The starting design is a nanobody set against the putative bacterial mRNA interferase YoeB, touching it with all three CDR loops and part of the framework.

Target: MKRERKRVAIFQPEFREDLRFWGKTERSAAIRVLDLIEAAMRDPLEGPGKPEPLRYLLAGCWSRRVTQEHRLVYRVTDEAIDFLQARYHY

Starting nanobody: QVQLVESGGGLVQAGGSLRLSCAASGFDVGRNLMAWYRQAPGKEREWVAAISDGGGSTKYADSVKGRFTISRDNAKNTVYLQMNSLKPEDTAVYYCYVYLDSDYWGQGTQVTVSA

The predicted pose of the binder on its target:
């Protein structure tokens, strides 16, 4: 079942740096980040990586687990999903 | 102009039910991810529930799963939170929320659950 209108994905500068980091250091994490993006574009609330709202960044941001220590962080609007970062140090 | 107006709060005994409404204007609730948050006295505002655009996927905080249901009526441009089996720890101001070009919050509606 198709949505009436698809969102676009926006890759912010920090996210693009994080993806480059994963591509250089751990290819499996880079591939997982891409898989999580596809899942978030299909349904921002459900799917892999245990989507959860963030408490201490901005309201409206969601995270999915890339690895135990790292998260994909995104924000959803009518027109877009805004991917903010893919690397987060606990 | 974007507005969110919550209503339906009140005083209720533990075990009771309330239905909150969030009337929205200036954007289409059916095209946006909508959420409810709450803030208890002395605590930070916390997420309660969300409903996605289109297909109506929903998600809930663990503390309210099975008791609360988020829904919407696109014709009325309104989001609802049905709250059942209410507990004193559900006492809070409840806020409707959307992110568009920035964060938008309603004014909040008080829910008080007495023992």
């Amino acid at each position: 079942m198709k949505r009436e209108r698809k969102r676009v994905a926006i890759f912010q500068p920090e996210f693009r740096e994080d993806l480059r980091f994963w591509g250089k250091t751990e290819r499996s994490a880079a591939i997982r980040v891409l898989d999580l993006i596809e899942a978030a574009m299909r349904d921002p609330l459900e799917g892999p990586g245990k989507p959860e709202p963030l408490r201490y960044l901005l309201a409206g941001c969601w995270s999915r687990r890339v690895t135990q220590e790292h998260r994909l962080v995104y924000r959803v609007t009518d027109e877009a999903i805004d991917f903010l970062q893919a690397r987060y140090h606990y | 102009q974007v507005q969110l107006v919550e209503s339906g709060g009140g005083l209720v005994q533990a075990g009771g039910s309330l239905r909150l409404s969030c009337a929205a204007s200036g954007f289409d609730v059916g095209r946006n991810l909508m959420a409810w948050y709450r803030q208890a006295p002395g605590k930070e505002r916390e997420w309660v529930a969300a409903i996605s655009d289109g297909g109506g996927s929903t998600k809930y905080a663990d503390s309210v799963k099975g008791r609360f249901t988020i829904s919407r009526d696109n014709a009325k441009n309104t989001v609802y939170l049905q709250m059942n089996s209410l507990k004193p720890e559900d006492t809070a101001v409840y806020y409707c929320y959307v992110y568009l070009d920035s964060d938008y919050w309603g004014q909040g509606t008080q829910v008080t659950v007495s023992a």

Residues are numbered sequentially along each chain, not by an antibody scheme. CDR1 and CDR2 share the target's Leu45, with CDR1 also reaching Asp78 and CDR2 reaching Trp62. CDR3 meets the target's Ala59–Gly60 loop, Arg75 and Thr77.

All structures are computed, and every change in binding reflects how a structure predictor rates the interface, not a measurement. Mutations are always in the nanobody, and "the parent" is the best design so far.

## Design 1

The mutation p.Lys59Val brings a large predicted loss and is dropped. In CDR2, Lys59 hydrogen-bonds to the backbone of the target's Pro51 and lies against its Trp62. Valine is short and has no polar tip, which may explain why the variant cannot be placed reliably.

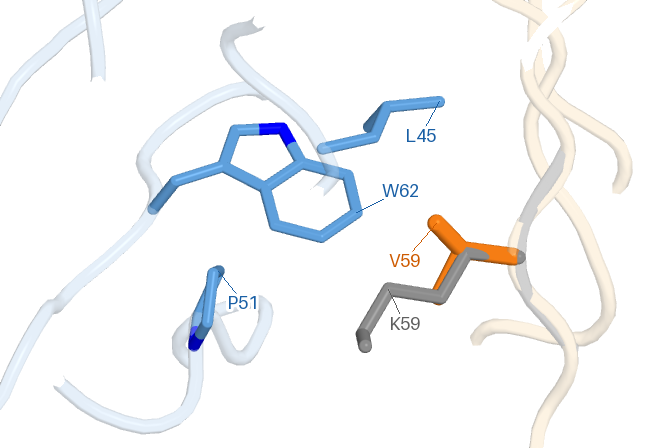
Mutation p.Lys59Val, overlaid on the parent's pose near target Pro51 and Trp62, with the old side chain gray, the new one orange and target residues blue. These views use one predicted model apiece and draw its polar contacts as dashes; the text follows the consensus of the predictions, so the two can differ.

## Design 2

With p.Tyr97Phe/p.Tyr99Leu, the modelled interface deteriorates sharply, and the parent stays. In CDR3, Tyr97 hydrogen-bonds to the backbone of target Ala59 and Gly60, and Tyr99 to target Arg75. Both replacements lack the hydroxyl, but no dependable pose emerges to show which matters.

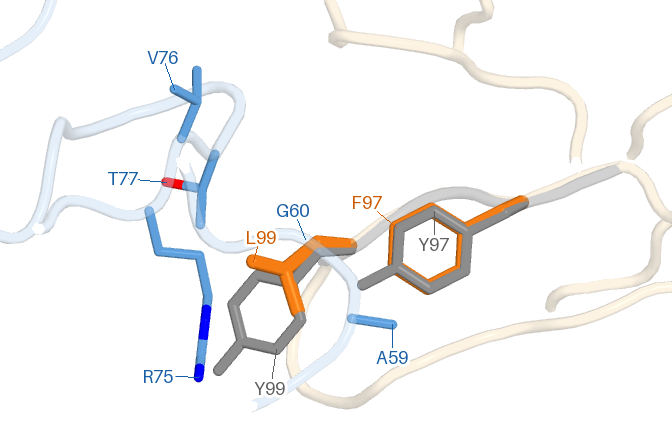
Mutations p.Tyr97Phe/p.Tyr99Leu, overlaid on the parent's pose near target Ala59, Gly60 and Arg75.

## Design 3

Alone, p.Tyr99His scores far below the parent and is discarded. Tyr99 rests against the target's Arg75 and Thr77. Histidine is also aromatic and polar, yet leaves the pose uncertain, suggesting that tyrosine's size and reach matter.

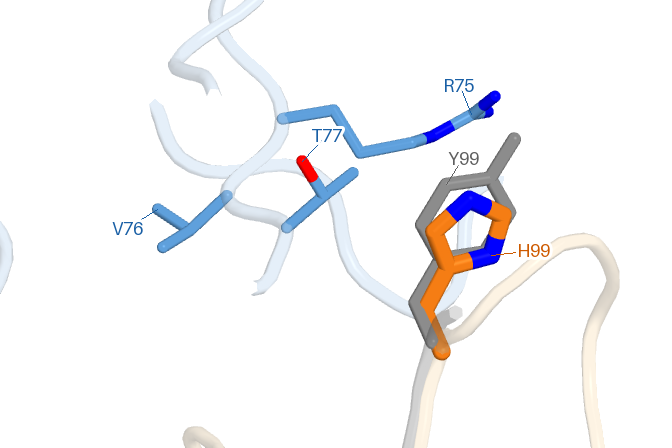
Mutation p.Tyr99His beside target Arg75 and Thr77.

## Design 4

A large predicted loss follows p.Leu33Ile/p.Met34Ile/p.Asp101Arg, so none is kept. Only Leu33, in CDR1, has steady contacts in the parent, with target Pro44, Leu45 and Val76. Isoleucine's earlier branch may fit this hydrophobic patch poorly, but the pose is unreliable and the other mutations could contribute.

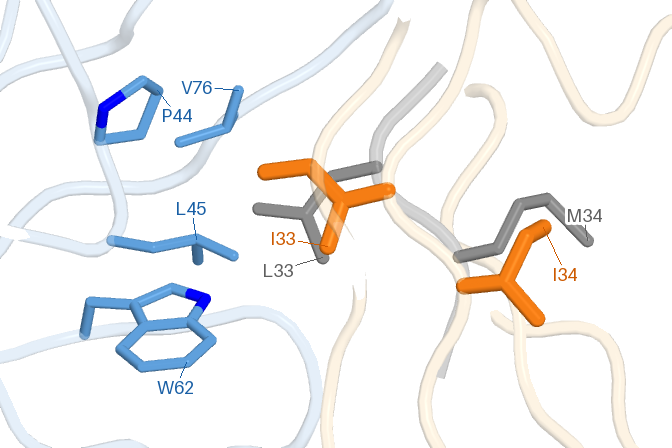
Mutations p.Leu33Ile/p.Met34Ile near target Pro44, Leu45 and Val76.

## Design 5

The set p.Asn32Phe/p.Ser52Arg/p.Tyr99Arg scores far below the parent and is rejected. Originally, Asn32 hydrogen-bonds to the backbone of target Asp78, and Ser52 touches target Leu45. No settled pose results. Arginine at 99 would face the target's like-charged Arg75, one of several possible causes.

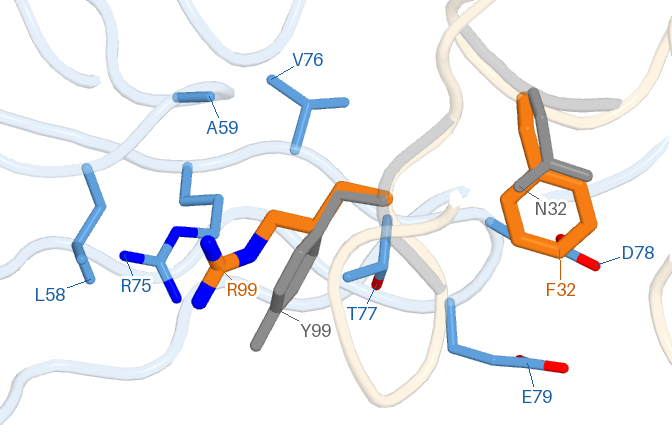
Mutations p.Asn32Phe/p.Tyr99Arg, overlaid on the parent's pose near target Arg75 and Asp78.

## Design 6

Under p.Ser52Asp/p.Tyr97Ile, the modelled interface deteriorates greatly, and the parent remains. Aspartate would bring charge beside the target's hydrophobic Leu45, while isoleucine cannot make Tyr97's hydrogen bonds. Either could account for the uncertain placement.

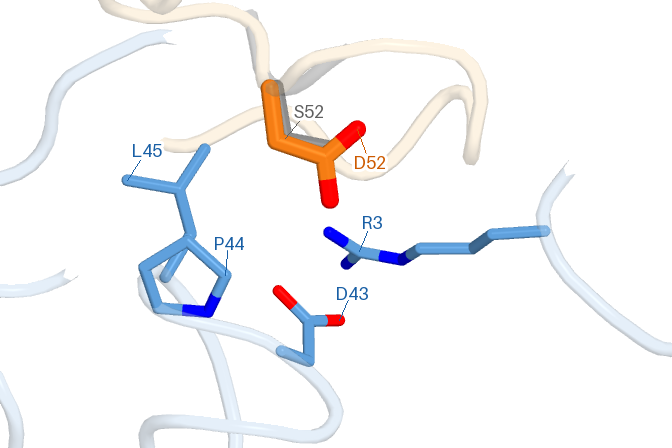
Mutation p.Ser52Asp, overlaid on the parent's pose near target Asp43, Pro44 and Leu45.

## Design 7

For p.Leu33Asp/p.Leu100Lys/p.Asp103Ile, the result is a large predicted loss, and all are dropped. The parent's Leu100 and Asp103 only graze target Thr77 and Ala59. Burying aspartate in Leu33's hydrophobic site is a plausible cause, though there is no trustworthy pose to inspect.

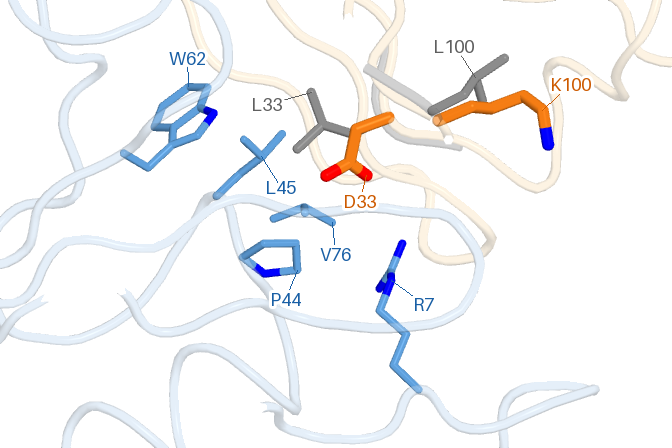
Mutations p.Leu33Asp/p.Leu100Lys, overlaid on the parent's pose near target Pro44, Leu45 and Val76.

## Design 8

The combination p.Ser57Arg/p.Thr58Ile/p.Tyr97Leu scores far below the parent, which stays. Ser57 hydrogen-bonds to target Asp43, while Thr58 is peripheral. Arginine could pair with that aspartate but may be too long, and leucine forfeits Tyr97's hydroxyl. The binder's position is too uncertain to separate these effects.

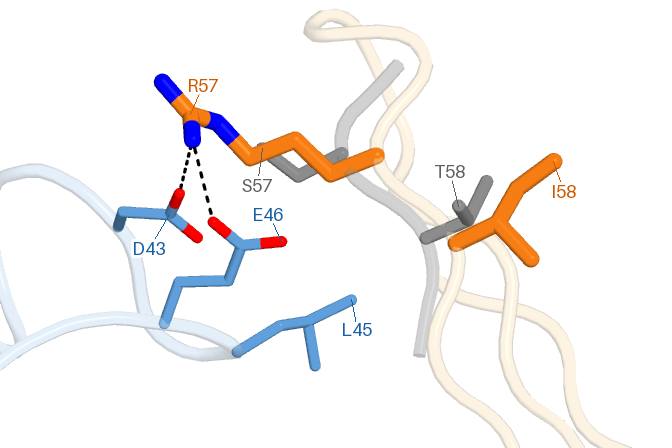
Mutations p.Ser57Arg/p.Thr58Ile near target Asp43, Leu45 and Glu46.

## Design 9

With p.Ser57Tyr/p.Tyr99Gly/p.Asp103Glu, the modelled interface deteriorates, and the set is discarded. The nanobody adopts a different pose. Tyr57 leaves the target's Asp43 for its Gln12, Leu58, Asp82 and Leu84, and hydrogen-bonds to its Arg75. Glu103 meets target Tyr56, while Gly99 holds nothing steadily. The new contacts apparently do not replace the old.

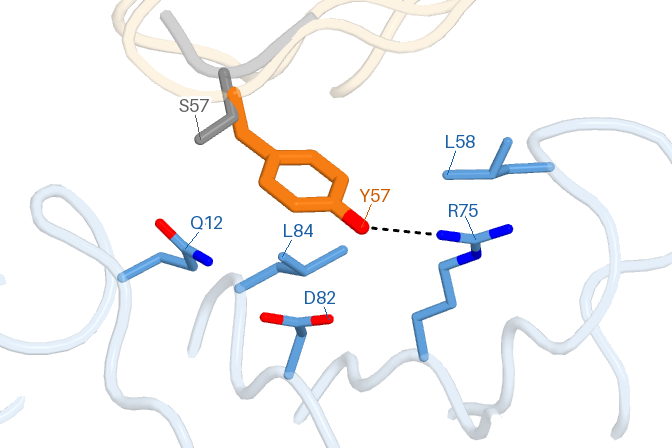
Mutation p.Ser57Tyr near target Gln12, Leu58 and Arg75, with the old binder overlaid on the new pose.

## Design 10

The set p.Arg31Asn/p.Asn32Ser/p.Tyr97His yields a predicted gain and forms the new parent. Asn31 gives up Arg31's salt bridge to target Asp78, but also removes a positive charge near target Arg5. Ser32 hydrogen-bonds to that same Asp78. His97 still touches target Ala59 without tyrosine's hydrogen bonds, and Lys59 loses its bond to target Pro51. Relieved repulsion may outweigh these losses, though no mutation is tested alone.

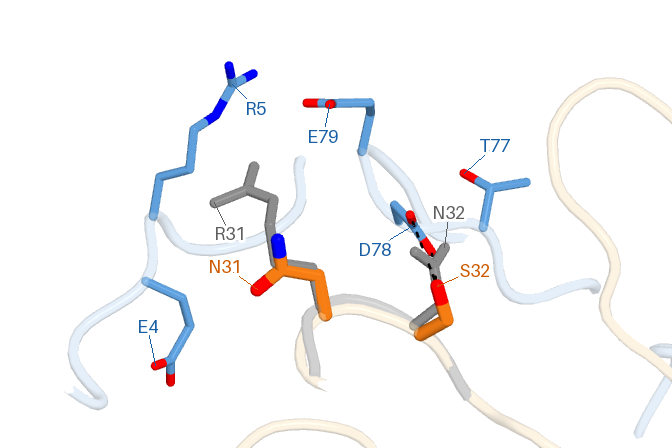
Mutations p.Arg31Asn/p.Asn32Ser near target Arg5 and Asp78.

## Design 11

A large predicted loss accompanies p.Ser32Gly/p.Ser52Asn/p.Lys59Asn, and none is retained. Gly32 loses the hydrogen bond to target Asp78, and Ser57 slips off target Leu45. Yet Asn52 bonds to target Arg7, and Asn59 to the backbone of target Leu45 and Pro51. These contacts do not readily explain so large a drop.

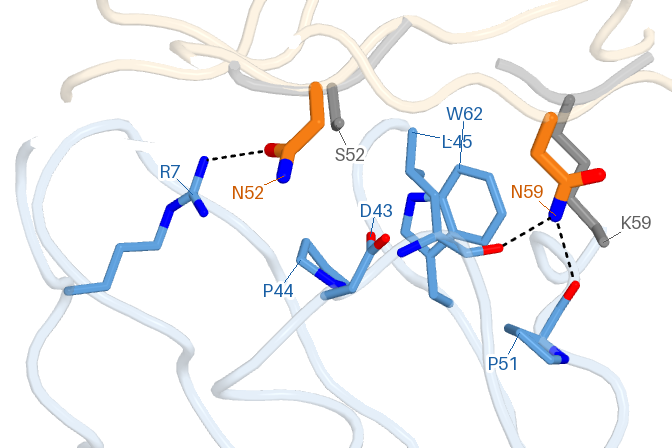
Mutations p.Ser52Asn/p.Lys59Asn near target Arg7, Leu45 and Pro51.

## Design 12

On its own, p.Ile51Phe scores below the parent and is dropped. Both side chains merely brush the target's Leu45, so contacts offer no explanation. The larger ring may disturb the nanobody's own packing.

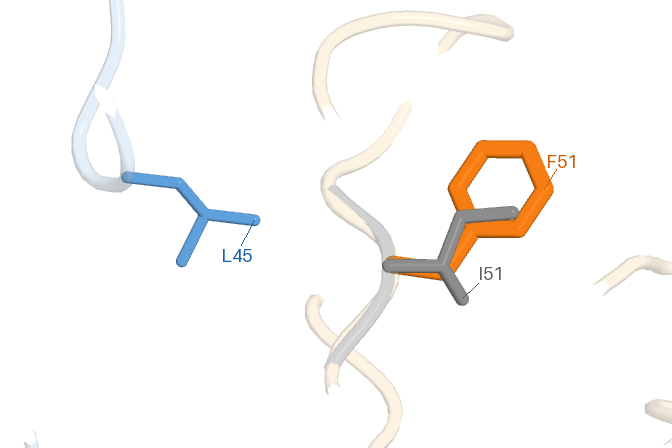
Mutation p.Ile51Phe near target Leu45.

## Design 13

The pair p.His97Tyr/p.Asp101Lys leaves the modelled interface essentially unchanged, so the parent stays. Tyr97 recovers its backbone hydrogen bonds to target Ala59 and Gly60, while position 101 still has no steady contact. Unless the mutations offset each other, those bonds add little here.

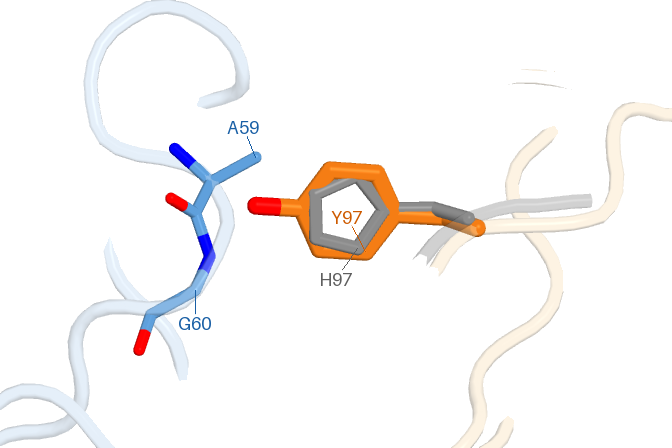
Mutation p.His97Tyr beside target Ala59 and Gly60.

## Design 14

With p.Ser52Leu/p.Asp103Asn, the modelled interface improves, and both are carried forward. Leu52 covers target Pro44 as well as Leu45, although Leu33 loses touch with that proline. Asn103 hydrogen-bonds to the backbone of target Ala59, and Lys59 now bonds to the backbone of target Leu45 and Pro51. Better hydrophobic cover and a neutral hydrogen-bond donor may both help.

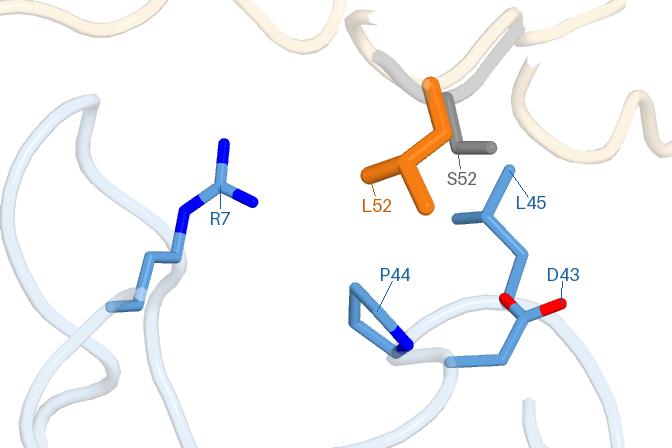
Mutation p.Ser52Leu near target Pro44 and Leu45.

## Design 15

The set p.Leu52Tyr/p.Ser57Tyr/p.Lys59Val scores far below the parent and is rejected. No reliable pose is found. Valine removes Lys59's backbone bonds and its salt bridge to target Glu46, and was already costly alone in Design 1. The tyrosines may also crowd the target's Asp43–Leu45 stretch.

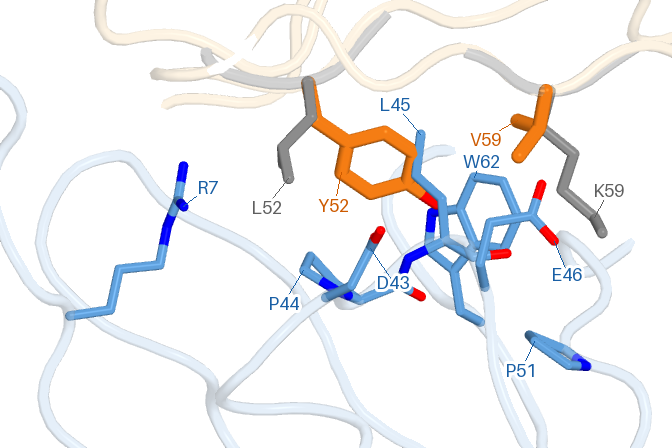
Mutations p.Leu52Tyr/p.Lys59Val, overlaid on the parent's pose near target Leu45, Glu46 and Trp62.

## Design 16

The mutation p.Leu52Trp gives a predicted loss, so leucine stays. Tryptophan keeps the contacts with target Pro44 and Leu45 and adds Arg7 and Val76, while the backbone of the binder's Asn31 bonds to that arginine. Broader contact does not explain a loss, but the ring may be too bulky for a comfortable fit.

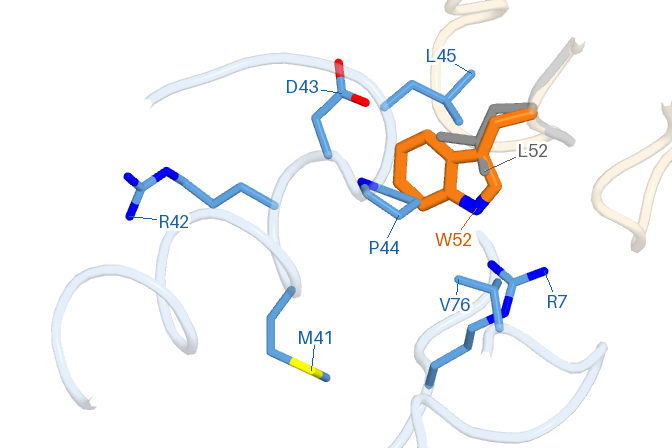
Mutation p.Leu52Trp among target Arg7, Pro44, Leu45 and Val76.

## Design 17

With p.Asn103Ser, the design scores above the parent and replaces it. Serine keeps the hydrogen bond to the backbone of target Ala59 with less bulk, and framework Tyr37 gains contact with target Tyr56. The smaller side chain may let the framework settle closer.

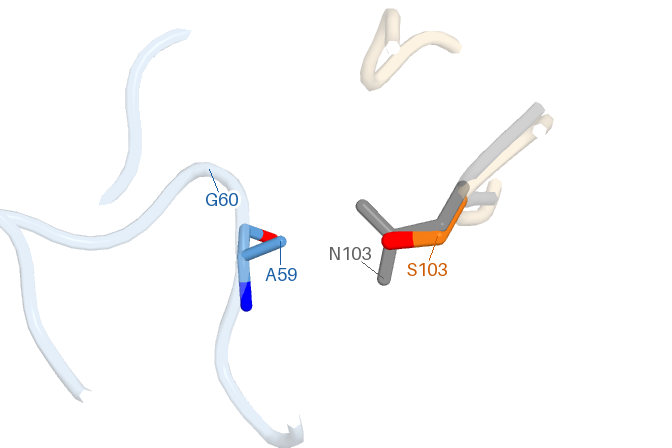
Mutation p.Asn103Ser beside target Ala59 and Gly60.

## What the target favors

Design 17 is the best overall, with a confidently modelled interface that scores far above the start. It carries p.Arg31Asn/p.Asn32Ser/p.Ser52Leu/p.Tyr97His/p.Asp103Ser.

Final nanobody: QVQLVESGGGLVQAGGSLRLSCAASGFDVGNSLMAWYRQAPGKEREWVAAILDGGGSTKYADSVKGRFTISRDNAKNTVYLQMNSLKPEDTAVYYCHVYLDSSYWGQGTQVTVSA

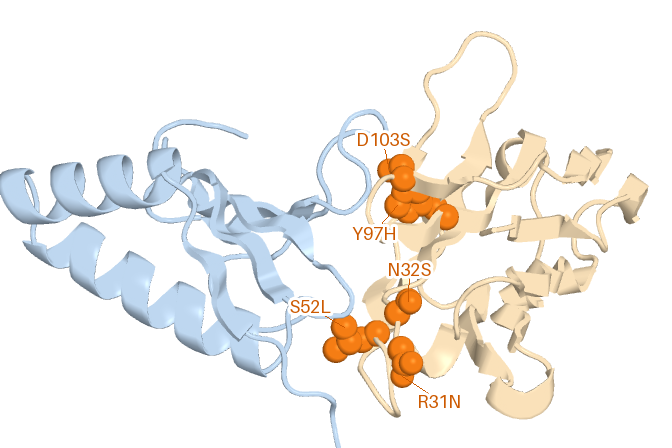
The final complex, with the target pale blue, the binder pale orange and side chains that differ from the start as orange spheres.

The predictions favor medium-sized hydrophobic cover for the target's Pro44, Leu45 and Val76, supplied by the binder's Leu33 and Leu52. They favor keeping Lys59, whose long chain lies along target Trp62 while its charged tip reaches Glu46, and Tyr99 against target Arg75 and Thr77.

Around these, small polar side chains suit the modelled site: Ser32 for target Asp78, Ser57 for target Asp43 and Ser103 for the backbone of target Ala59. Neutral Asn31 sits by target Arg5, and position 97 accommodates histidine or tyrosine. The binder's Asp53 pairs with target Arg7, and framework Tyr37, Glu44, Arg45, Trp47 and Trp105 complete the interface around target Pro53 to Trp62, though none of these was varied.

The predictions argue most directly against valine at 59, histidine at 99, phenylalanine at 51 and tryptophan at 52. Charge against the hydrophobic patch and bulk at 57 also look unfavorable, but that evidence comes only from combined mutations.